# Editing a minibinder against YneN

The target is the putative thiol:disulfide interchange protein YneN from Algoriphagus machipongonensis.

Target sequence: MLKDKLEDMEGNAFKLSDSEDQKLVVHFWATWCKPCIEELPALEKAELTLEQNNFRVLLVSEETTEEINDFLEKKKIDLESFRYKEALTNLKIYALPTTFVFNEKGEKTFSKTGRINWGSEEEIQEILNLPK

Starting binder sequence: DYFDDDASDLELYKRLFPEKIKQLRRLKPVIEDEDVSEDDKEMAAAMISAFQSYADDDDDDDDEEYARKYLYHSVKLMEALINYVEMELALESQ

The two are predicted to dock like this:
Amino acid sequence: MLKDKLEDMEGNAFKLSDSEDQKLVVHFWATWCKPCIEELPALEKAELTLEQNNFRVLLVSEETTEEINDFLEKKKIDLESFRYKEALTNLKIYALPTTFVFNEKGEKTFSKTGRINWGSEEEIQEILNLPK
Amino acid sequence: DYFDDDASDLELYKRLFPEKIKQLRRLKPVIEDEDVSEDDKEMAAAMISAFQSYADDDDDDDDEEYARKYLYHSVKLMEALINYVEMELALESQ
């Protein structure tokens, strides 16, 4: 479901083979979401640790790819980004930010509505220790 | 375009924002019912917390267009959540 509705910043569909053998941190945000924006620099720093532990971080917004790219370039955030082509409420996402984590089998192992302190070692360890 | 009639829509959403927060709080017994999933409970609590935090920090926002977008989208999301709670979760608690 989620993979069929994602497109990268060039408009290409997200391919399952691009995430093969990786765990995914899917972080839902919007350019109008103040708490989302405030977390982005810390999430970018945490991405280094997550990547070293075989996680891939995906930023996902329902906004246009142009709006997403322009905003992230202005804010100088370098995170892999995607557009969700439908309303986020179709995923039962009514508040932002929202974070899903998927294991290597594509099963959702974590769901958090609201802020995550990406600078907190304890909160990062919670994600790193999720079931395979 | 989210604000076709910008002046009238903005004033409406400024009034609606706190009203939607109150509506969500009044739905707390429905949300906290034992048959409601923990995900739905967390979502509603986080939404209320996030919007209250924004109200406490509004003096830090110098971009009026950004503030208007946040207000509009927040109200629309709260409306969608309220509808979900009233139409789906309340029926399940019967």
């Amino acid at each position: 479901m989620l993979k069929d509705k994602l497109e990268d910043m060039e408009g290409n569909a997200f391919k399952l083979s691009d995430s093969e053998d990786q765990k995914l941190v899917v972080h839902f945000w919007a350019t109008w979401c103040k708490p989302c924006i405030e977390e982005l620099p810390a999430l970018e720093k945490a991405e280094l640790t997550l990547e070293q532990n075989n996680f891939r971080v995906l930023l996902v917004s329902e906004e246009t790819t142009e709006e997403i790219n322009d905003f992230l370039e202005k804010k100088k955030i370098d995170l892999e980004s995607f557009r969700y082509k439908e309303a986020l409420t179709n995923l039962k996402i009514y508040a932002l930010p929202t974070t899903f984590v998927f294991n290597e089998k594509g099963e959702k192992t974590f769901s958090k509505t609201g802020r995550i302190n990406w600078g907190s070692e304890e909160e990062i360890q919670e994600i790193l220790n999720l079931p395979k | 375009d989210y604000f076709d009639d910008d002046a009238s829509d903005l004033e409406l959403y400024k009034r609606l924002f706190p009203e939607k927060i109150k509506q969500l709080r009044r739905l707390k017994p429905v949300i906290e019912d034992e048959d409601v999933s923990e995900d739905d409970k967390e979502m509603a609590a986080a939404m209320i917390s996030a919007f209250q935090s924004y109200a406490d920090d509004d003096d830090d926002d110098d971009d009026e267009e950004y503030a208007r977008k946040y207000l509009y989208h927040s109200v629309k999301l709260m409306e969608a959540l309220i509808n979900y709670v009233e139409m789906e979760l309340a029926l399940e608690s019967q």

All structures and effects on binding described here are computed, not measured.

## Y54V+Y66H+H73E+A80G

In the starting binder, the first template, Tyr66 and His73 rest on target Trp32, Ala80 meets target Tyr94, and Tyr54 grazes target Lys34. The variant is predicted to bind worse. It has no reliable pose, though disturbing two rings beside Trp32 may loosen the packing there.

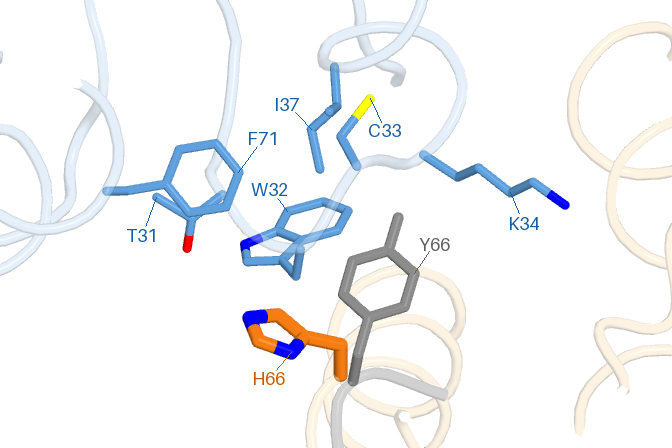
Y66H near target Trp32 and Lys34, with the old side chain gray, the new one orange and target residues blue. Here and below, any dashes link polar atoms that lie close in one sampled model; the text goes by what most predictions agree on, which may be fewer bonds.

## E42W+Y70V+A80W+Y84L

Binder Glu42 skims target Ser111 to Thr113, and Tyr70 lies against target Trp32. Binder Ala80 and Tyr84 contact target Tyr94, with Tyr84 also hydrogen-bonding to target Lys92. Predicted affinity falls sharply, and the binder's placement becomes uncertain. Leucine cannot keep that hydrogen bond, and tryptophan may be too bulky at position 80.

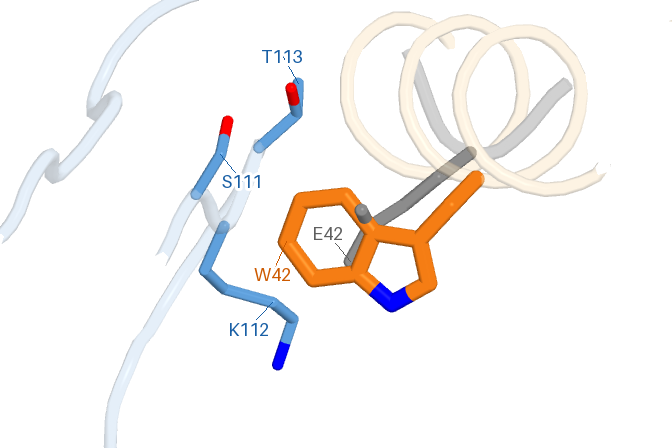
E42W beside target Ser111, Lys112 and Thr113, with the variant laid onto the template's pose.

## E42D+S74I+L81V

Of these binder residues, only Leu81 has a firm partner, target Tyr94; Glu42 is marginal and Ser74 makes no lasting contact. The variant is predicted to bind much worse. No dependable complex emerges, but valine, shorter and less suited to a helix, could cover Tyr94 poorly.

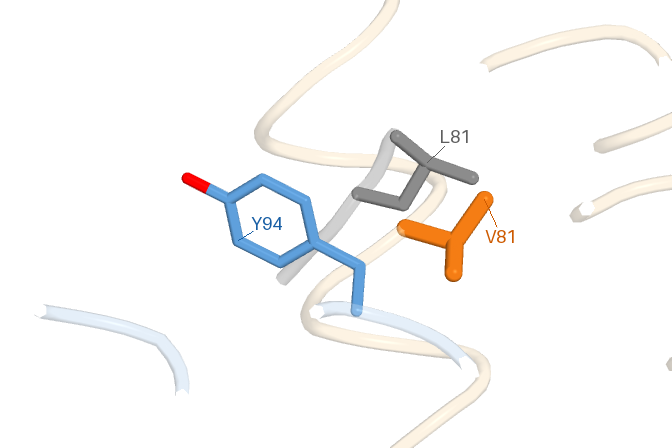
L81V next to target Tyr94.

## M43E+A46K+Y66L+H73N

On binder helix 2, Met43 touches target Tyr94 and Thr113, and Ala46 touches the same threonine. On helix 3, Tyr66 and His73 meet target Trp32. A large fall in predicted affinity follows, with no clear binding mode. Placing charges at two nonpolar contacts while removing two rings is probably costly.

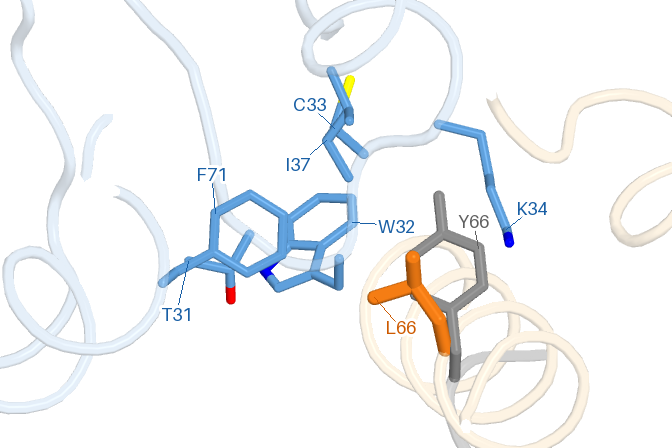
Y66L near target Trp32, Lys34 and Ile37.

## E42Q+Y70W+A80S+Y84K

Besides the peripheral Glu42, these edits replace binder Tyr70, on target Trp32, and binder Ala80 and Tyr84, on target Tyr94. The result is predicted to bind far worse. Its contacts are unresolved, but the new lysine might repel target Lys92, the old tyrosine's hydrogen-bond partner.

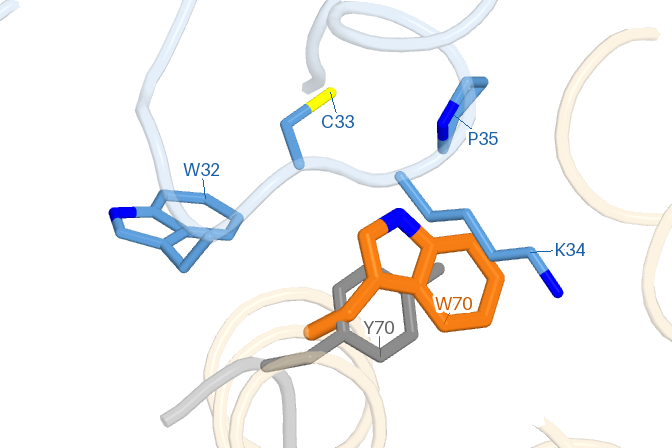
Y70W alongside target Trp32 through Pro35.

## E42D+Y70F+A80L+Y84H

The same binder positions change: Glu42 at the rim, Tyr70 against target Trp32, and Ala80 and Tyr84 against target Tyr94. Predicted affinity holds about level, and the template stays.

Binder Leu80 and His84 both still contact Tyr94, so nonpolar or aromatic replacements seem tolerable there. Position 84 loses its hydrogen bond to target Lys92, and Phe70 only brushes Trp32. A new contact between binder Asp57 and target Lys34 may compensate.

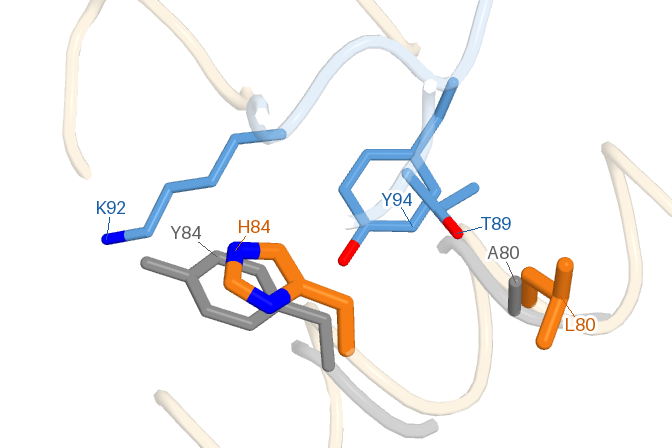
Y84H+A80L with target Thr89, Lys92 and Tyr94.

## S53P+D57E+L77M+L81D

Binder Leu77 spans target Trp32 and Tyr94, and Leu81 adjoins the latter. Binder Ser53 has no steady partner, while Asp57 just reaches target Lys34. Predicted affinity falls steeply, leaving no trustworthy pose. A proline inside helix 2 and a carboxylate against an aromatic ring are both plausible causes.

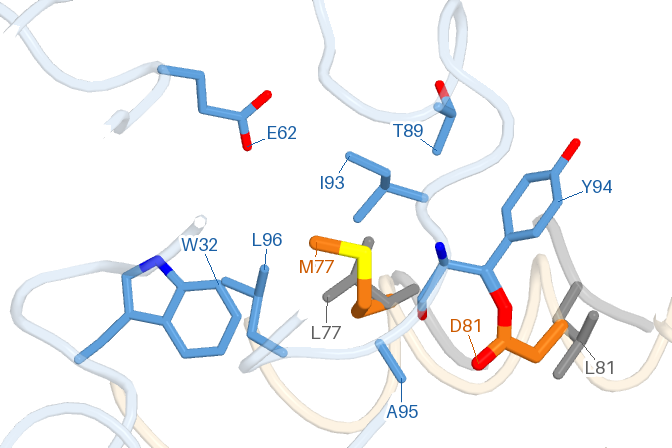
L77M+L81D near target Trp32 and Tyr94.

## M47N+Y66L+Y70F

Binder Met47 lies on target Tyr94 and Ala95, and both edited tyrosines lie on target Trp32. This combination is predicted to bind much worse. Without a credible model of the complex, the loss cannot be assigned to either patch.

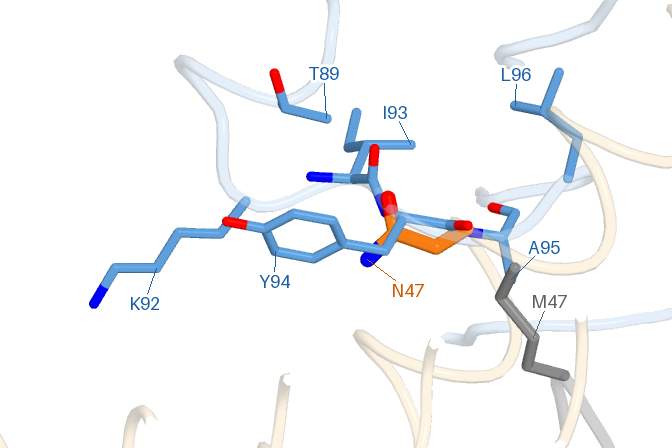
M47N by target Tyr94 and Ala95, with the variant superimposed on the template's pose.

## E42Y+A46I+K69R+A80H

Binder Ala46 contacts target Thr113, which Glu42 also grazes. Binder Lys69 and Ala80 meet target Trp32 and Tyr94, respectively. The edits bring a large fall in predicted affinity. The pose is uncertain, but enlarging all four side chains may crowd the interface.

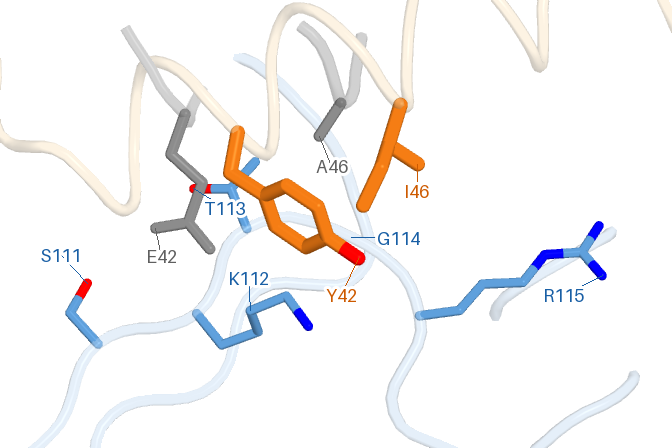
E42Y+A46I along target Ser111 to Arg115, with the variant placed on the template's pose.

## E42D+A80R+L81R

Binder Ala80 and Leu81, both against target Tyr94, become arginines, and the outlying Glu42 shortens. The variant is predicted to bind far worse and finds no settled position. Adjacent long, charged side chains probably suit this nonpolar contact poorly.

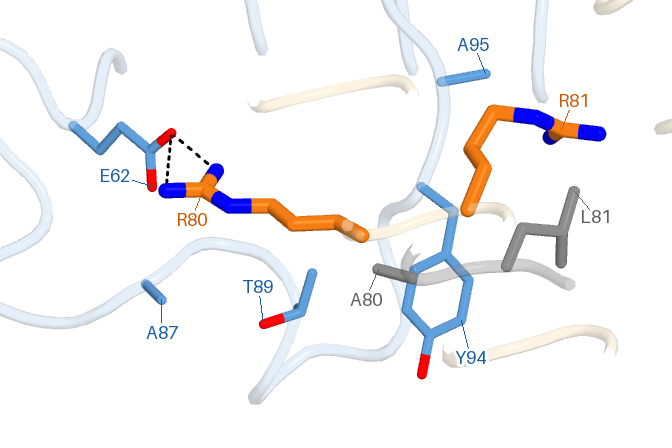
A80R+L81R near target Thr89 and Tyr94.

## Y66K+Y70W+L81V

In the template, Tyr66 and Tyr70 press on target Trp32, and Leu81 on target Tyr94. Predicted affinity falls a long way. New contacts cannot be read reliably, though the edits may weaken packing on both target rings at once.

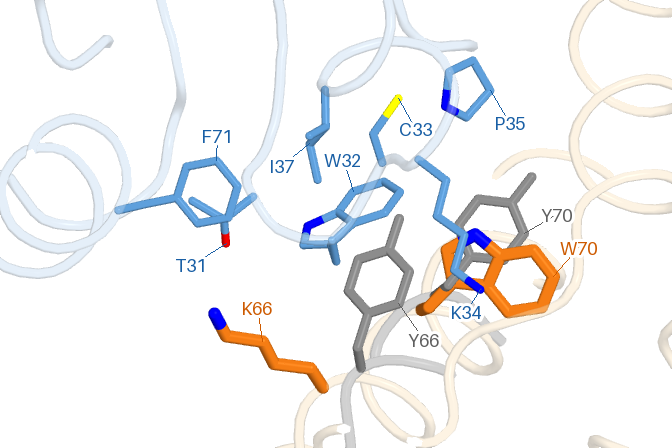
Y66K+Y70W around target Trp32, Lys34 and Pro35.

## A46V+D60N+L77K+Y84L

Binder Ala46 touches target Thr113, Leu77 bridges target Trp32 and Tyr94, and Tyr84 engages target Lys92 and Tyr94. Asp60, in a binder loop, has no regular partner. This variant is predicted to bind much worse, with no well-defined pose. Burying lysine between two aromatic residues is one possible penalty, and losing the ring at 84 another.

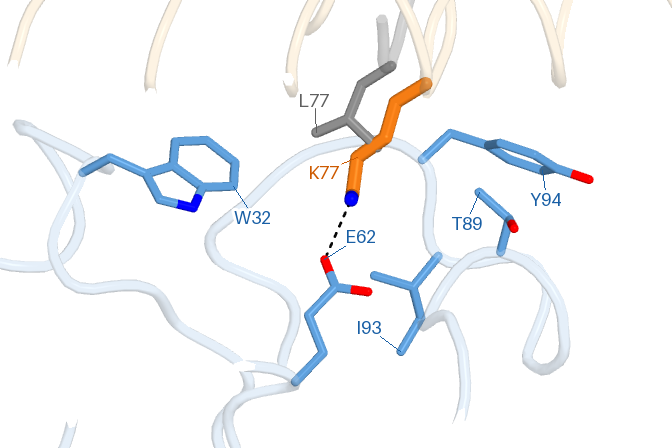
L77K with target Trp32 and Tyr94.

## E42V+L77A+L81F

Both edited binder leucines contact target Tyr94, and Leu77 also reaches target Trp32; Glu42 is at the fringe. Predicted affinity is essentially unchanged, so the edits are not kept.

Binder Phe81 sits against Tyr94, Ala77 scarcely reaches it, Val42 has no stable contact, and Tyr70 leaves Trp32. The larger ring at 81 may offset the smaller side chain at 77.

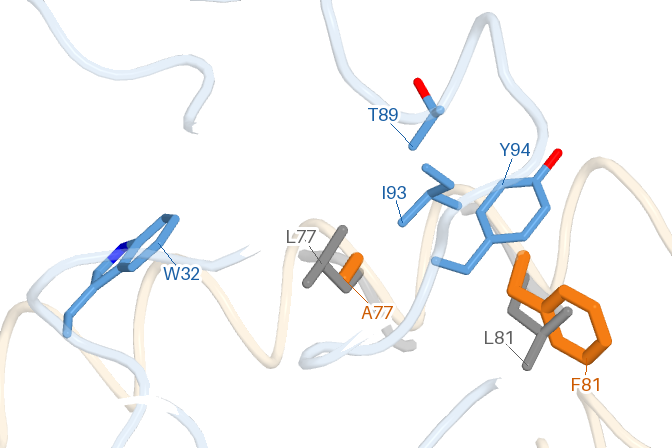
L77A+L81F beside target Trp32, Ile93 and Tyr94.

## Y66F+A80Q+Y84I

Binder Tyr66, on target Trp32, gives up its hydroxyl, while Ala80 and Tyr84, on target Tyr94, are also replaced. Predicted affinity falls. The complex is too uncertain to show why, although isoleucine offers neither an aromatic ring nor a hydrogen bond to target Lys92.

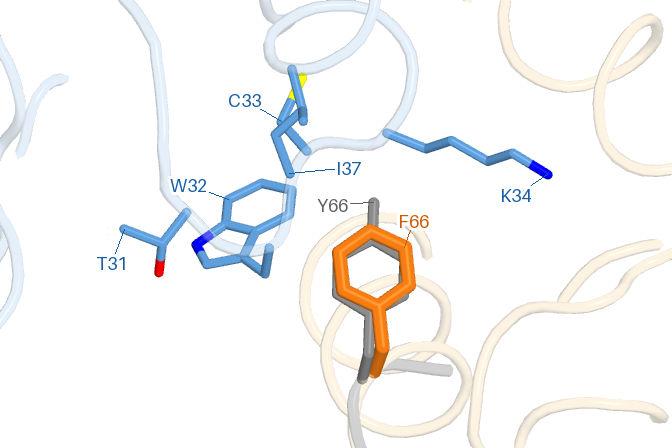
Y66F near target Trp32, Lys34 and Ile37.

## D9T+M47N+A50V

Binder Met47 rests on target Tyr94 and Ala95, whereas Asp9 and Ala50 have no consistent contact. The variant is predicted to bind far better and becomes the template.

Binder Asn47 hydrogen-bonds to the backbone of Tyr94 and Ala95 while still touching Tyr94. Binder Val50 now fits against target Ala95, Thr113 and Gly114, and Thr9 stays uninvolved. Binder Phe51 gains contact with Tyr94, and Met43 takes over from Tyr84 in packing against target Lys92.

An amide that satisfies backbone groups and a small hydrophobe that fills a gap probably explain the gain, though their shares are unknown. M47N also appears in the unfavorable M47N+Y66L+Y70F, so the accompanying edits matter.

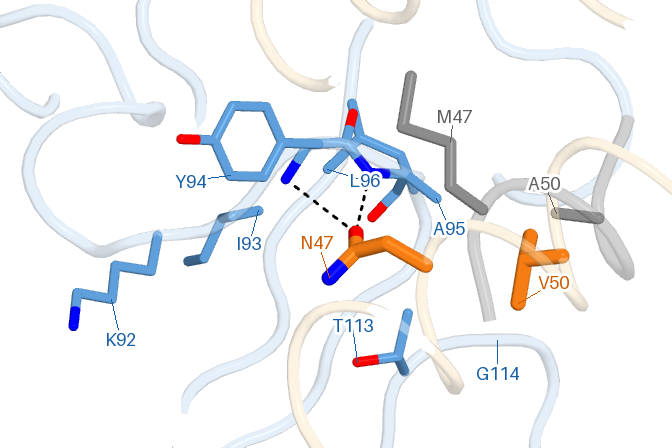
M47N+A50V with target Tyr94, Ala95, Thr113 and Gly114, the old binder laid onto the new pose.

## A46V+N47D+Y66N

In the new template, Ala46 meets target Thr113, Asn47 bonds to the target backbone, and Tyr66 leans on target Lys34. Predicted affinity falls sharply, and the template is retained.

The binder shifts: its Asp47 and Asn66 have no steady partners, Val46 only grazes target Ala95, and Val50 leaves target Thr113 and Gly114. Aspartate lacks asparagine's hydrogen-bond donor, which may undo the backbone pairing, though the other edits could contribute.

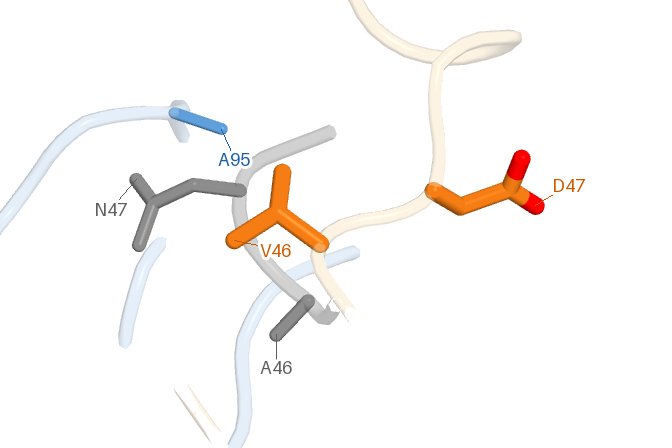
N47D+A46V near target Ala95, with the old binder superimposed on the new pose.

## D57E+D61F+K69R

Binder Asp57 forms a salt bridge with target Arg115, Asp61 sits unengaged in a loop, and Lys69 lightly touches target Trp32. Predicted affinity rises, and all three edits carry forward.

Binder Arg69 lies against Trp32, hydrogen-bonds to target Thr31 and forms a salt bridge with target Glu63. Its flat guanidinium group, rich in donors, seems well matched to this mix of aromatic and polar partners. Binder Glu57 keeps the bridge to Arg115, while Phe61 and Tyr70 gain contact with target Lys34, so the benefit may be shared.

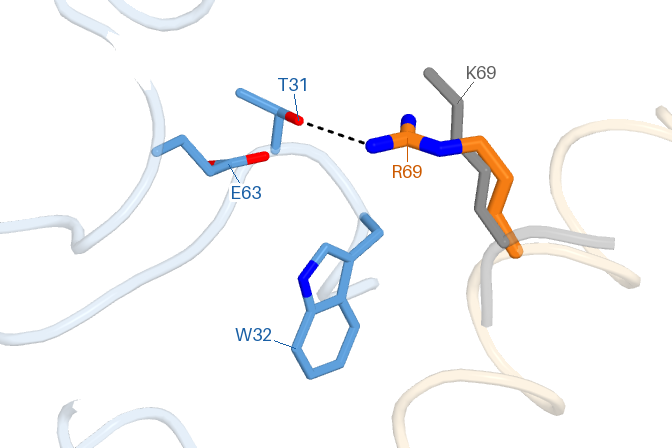
K69R with target Thr31, Trp32 and Glu63.

## V36L+F51H+R68H+S74N

Binder Phe51 contacts target Tyr94 and Ala95, and Ser74 skims target Trp32. Binder Val36 and Arg68 make no persistent contact. The variant is predicted to bind better and replaces the template.

Binder His51 stays against Ala95 and adds a hydrogen bond to the Tyr94 backbone. A ring that can both pack and bond is the likeliest explanation, since the other edited residues gain no contacts, but F51H is not tested alone. Elsewhere, binder Tyr84 gains packing on Tyr94, and Tyr70 loses target Trp32 and Pro35.

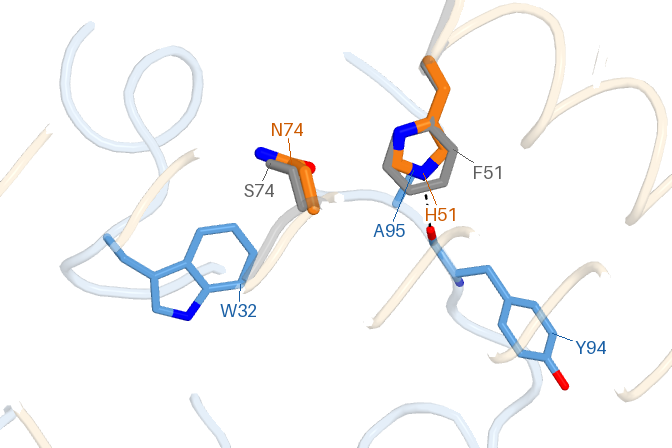
F51H+S74N near target Trp32, Tyr94 and Ala95.

## D9T+V36L+M47N+A50V+F51H+D57E+D61F+R68H+K69R+S74N

These accumulated edits give the best design overall, predicted to bind far better than the start, with a confidently modelled interface.

Final sequence: DYFDDDASTLELYKRLFPEKIKQLRRLKPVIEDEDLSEDDKEMAAANISVHQSYADEDDDFDDEEYAHRYLYHNVKLMEALINYVEMELALESQ

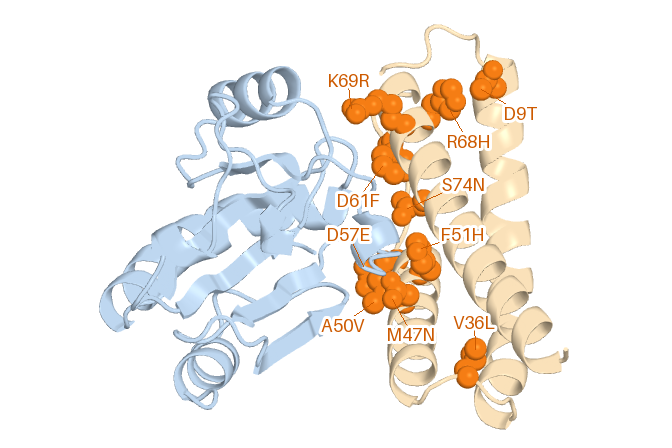
The whole final complex, with the target pale blue, the binder pale orange and side chains that differ from the start as orange spheres.

On binder helix 2, the predictions favor neutral polar side chains that pair with the target's backbone from Tyr94 to Leu96: Asn47, His51 and Tyr54. Beside them they favor nonpolar packing, with Val50 against target Ala95, Thr113 and Gly114, and Met43 against target Lys92 and Tyr94.

On helix 3, they favor covering the target's Trp32 and Tyr94. Binder Tyr66, Arg69, His73 and Leu77 surround the tryptophan, with Tyr66 also hydrogen-bonding to the nearby target backbone. The target tyrosine is best served by nonpolar residues at binder positions 77, 80 and 81 and a ring at 84, with some latitude in size. Complementary charges complete the interface: binder Asp40, Glu57, Asp59 and Arg69 pair with target Lys92, Arg115, Lys34 and Glu63, respectively.

The predictions disfavor charges at binder positions 43, 46, 47, 77, 80 and 81, proline within helix 2, and every tested replacement of Tyr66 or His73. Each of these cautions rests on variants with several edits, so none is established for a single position.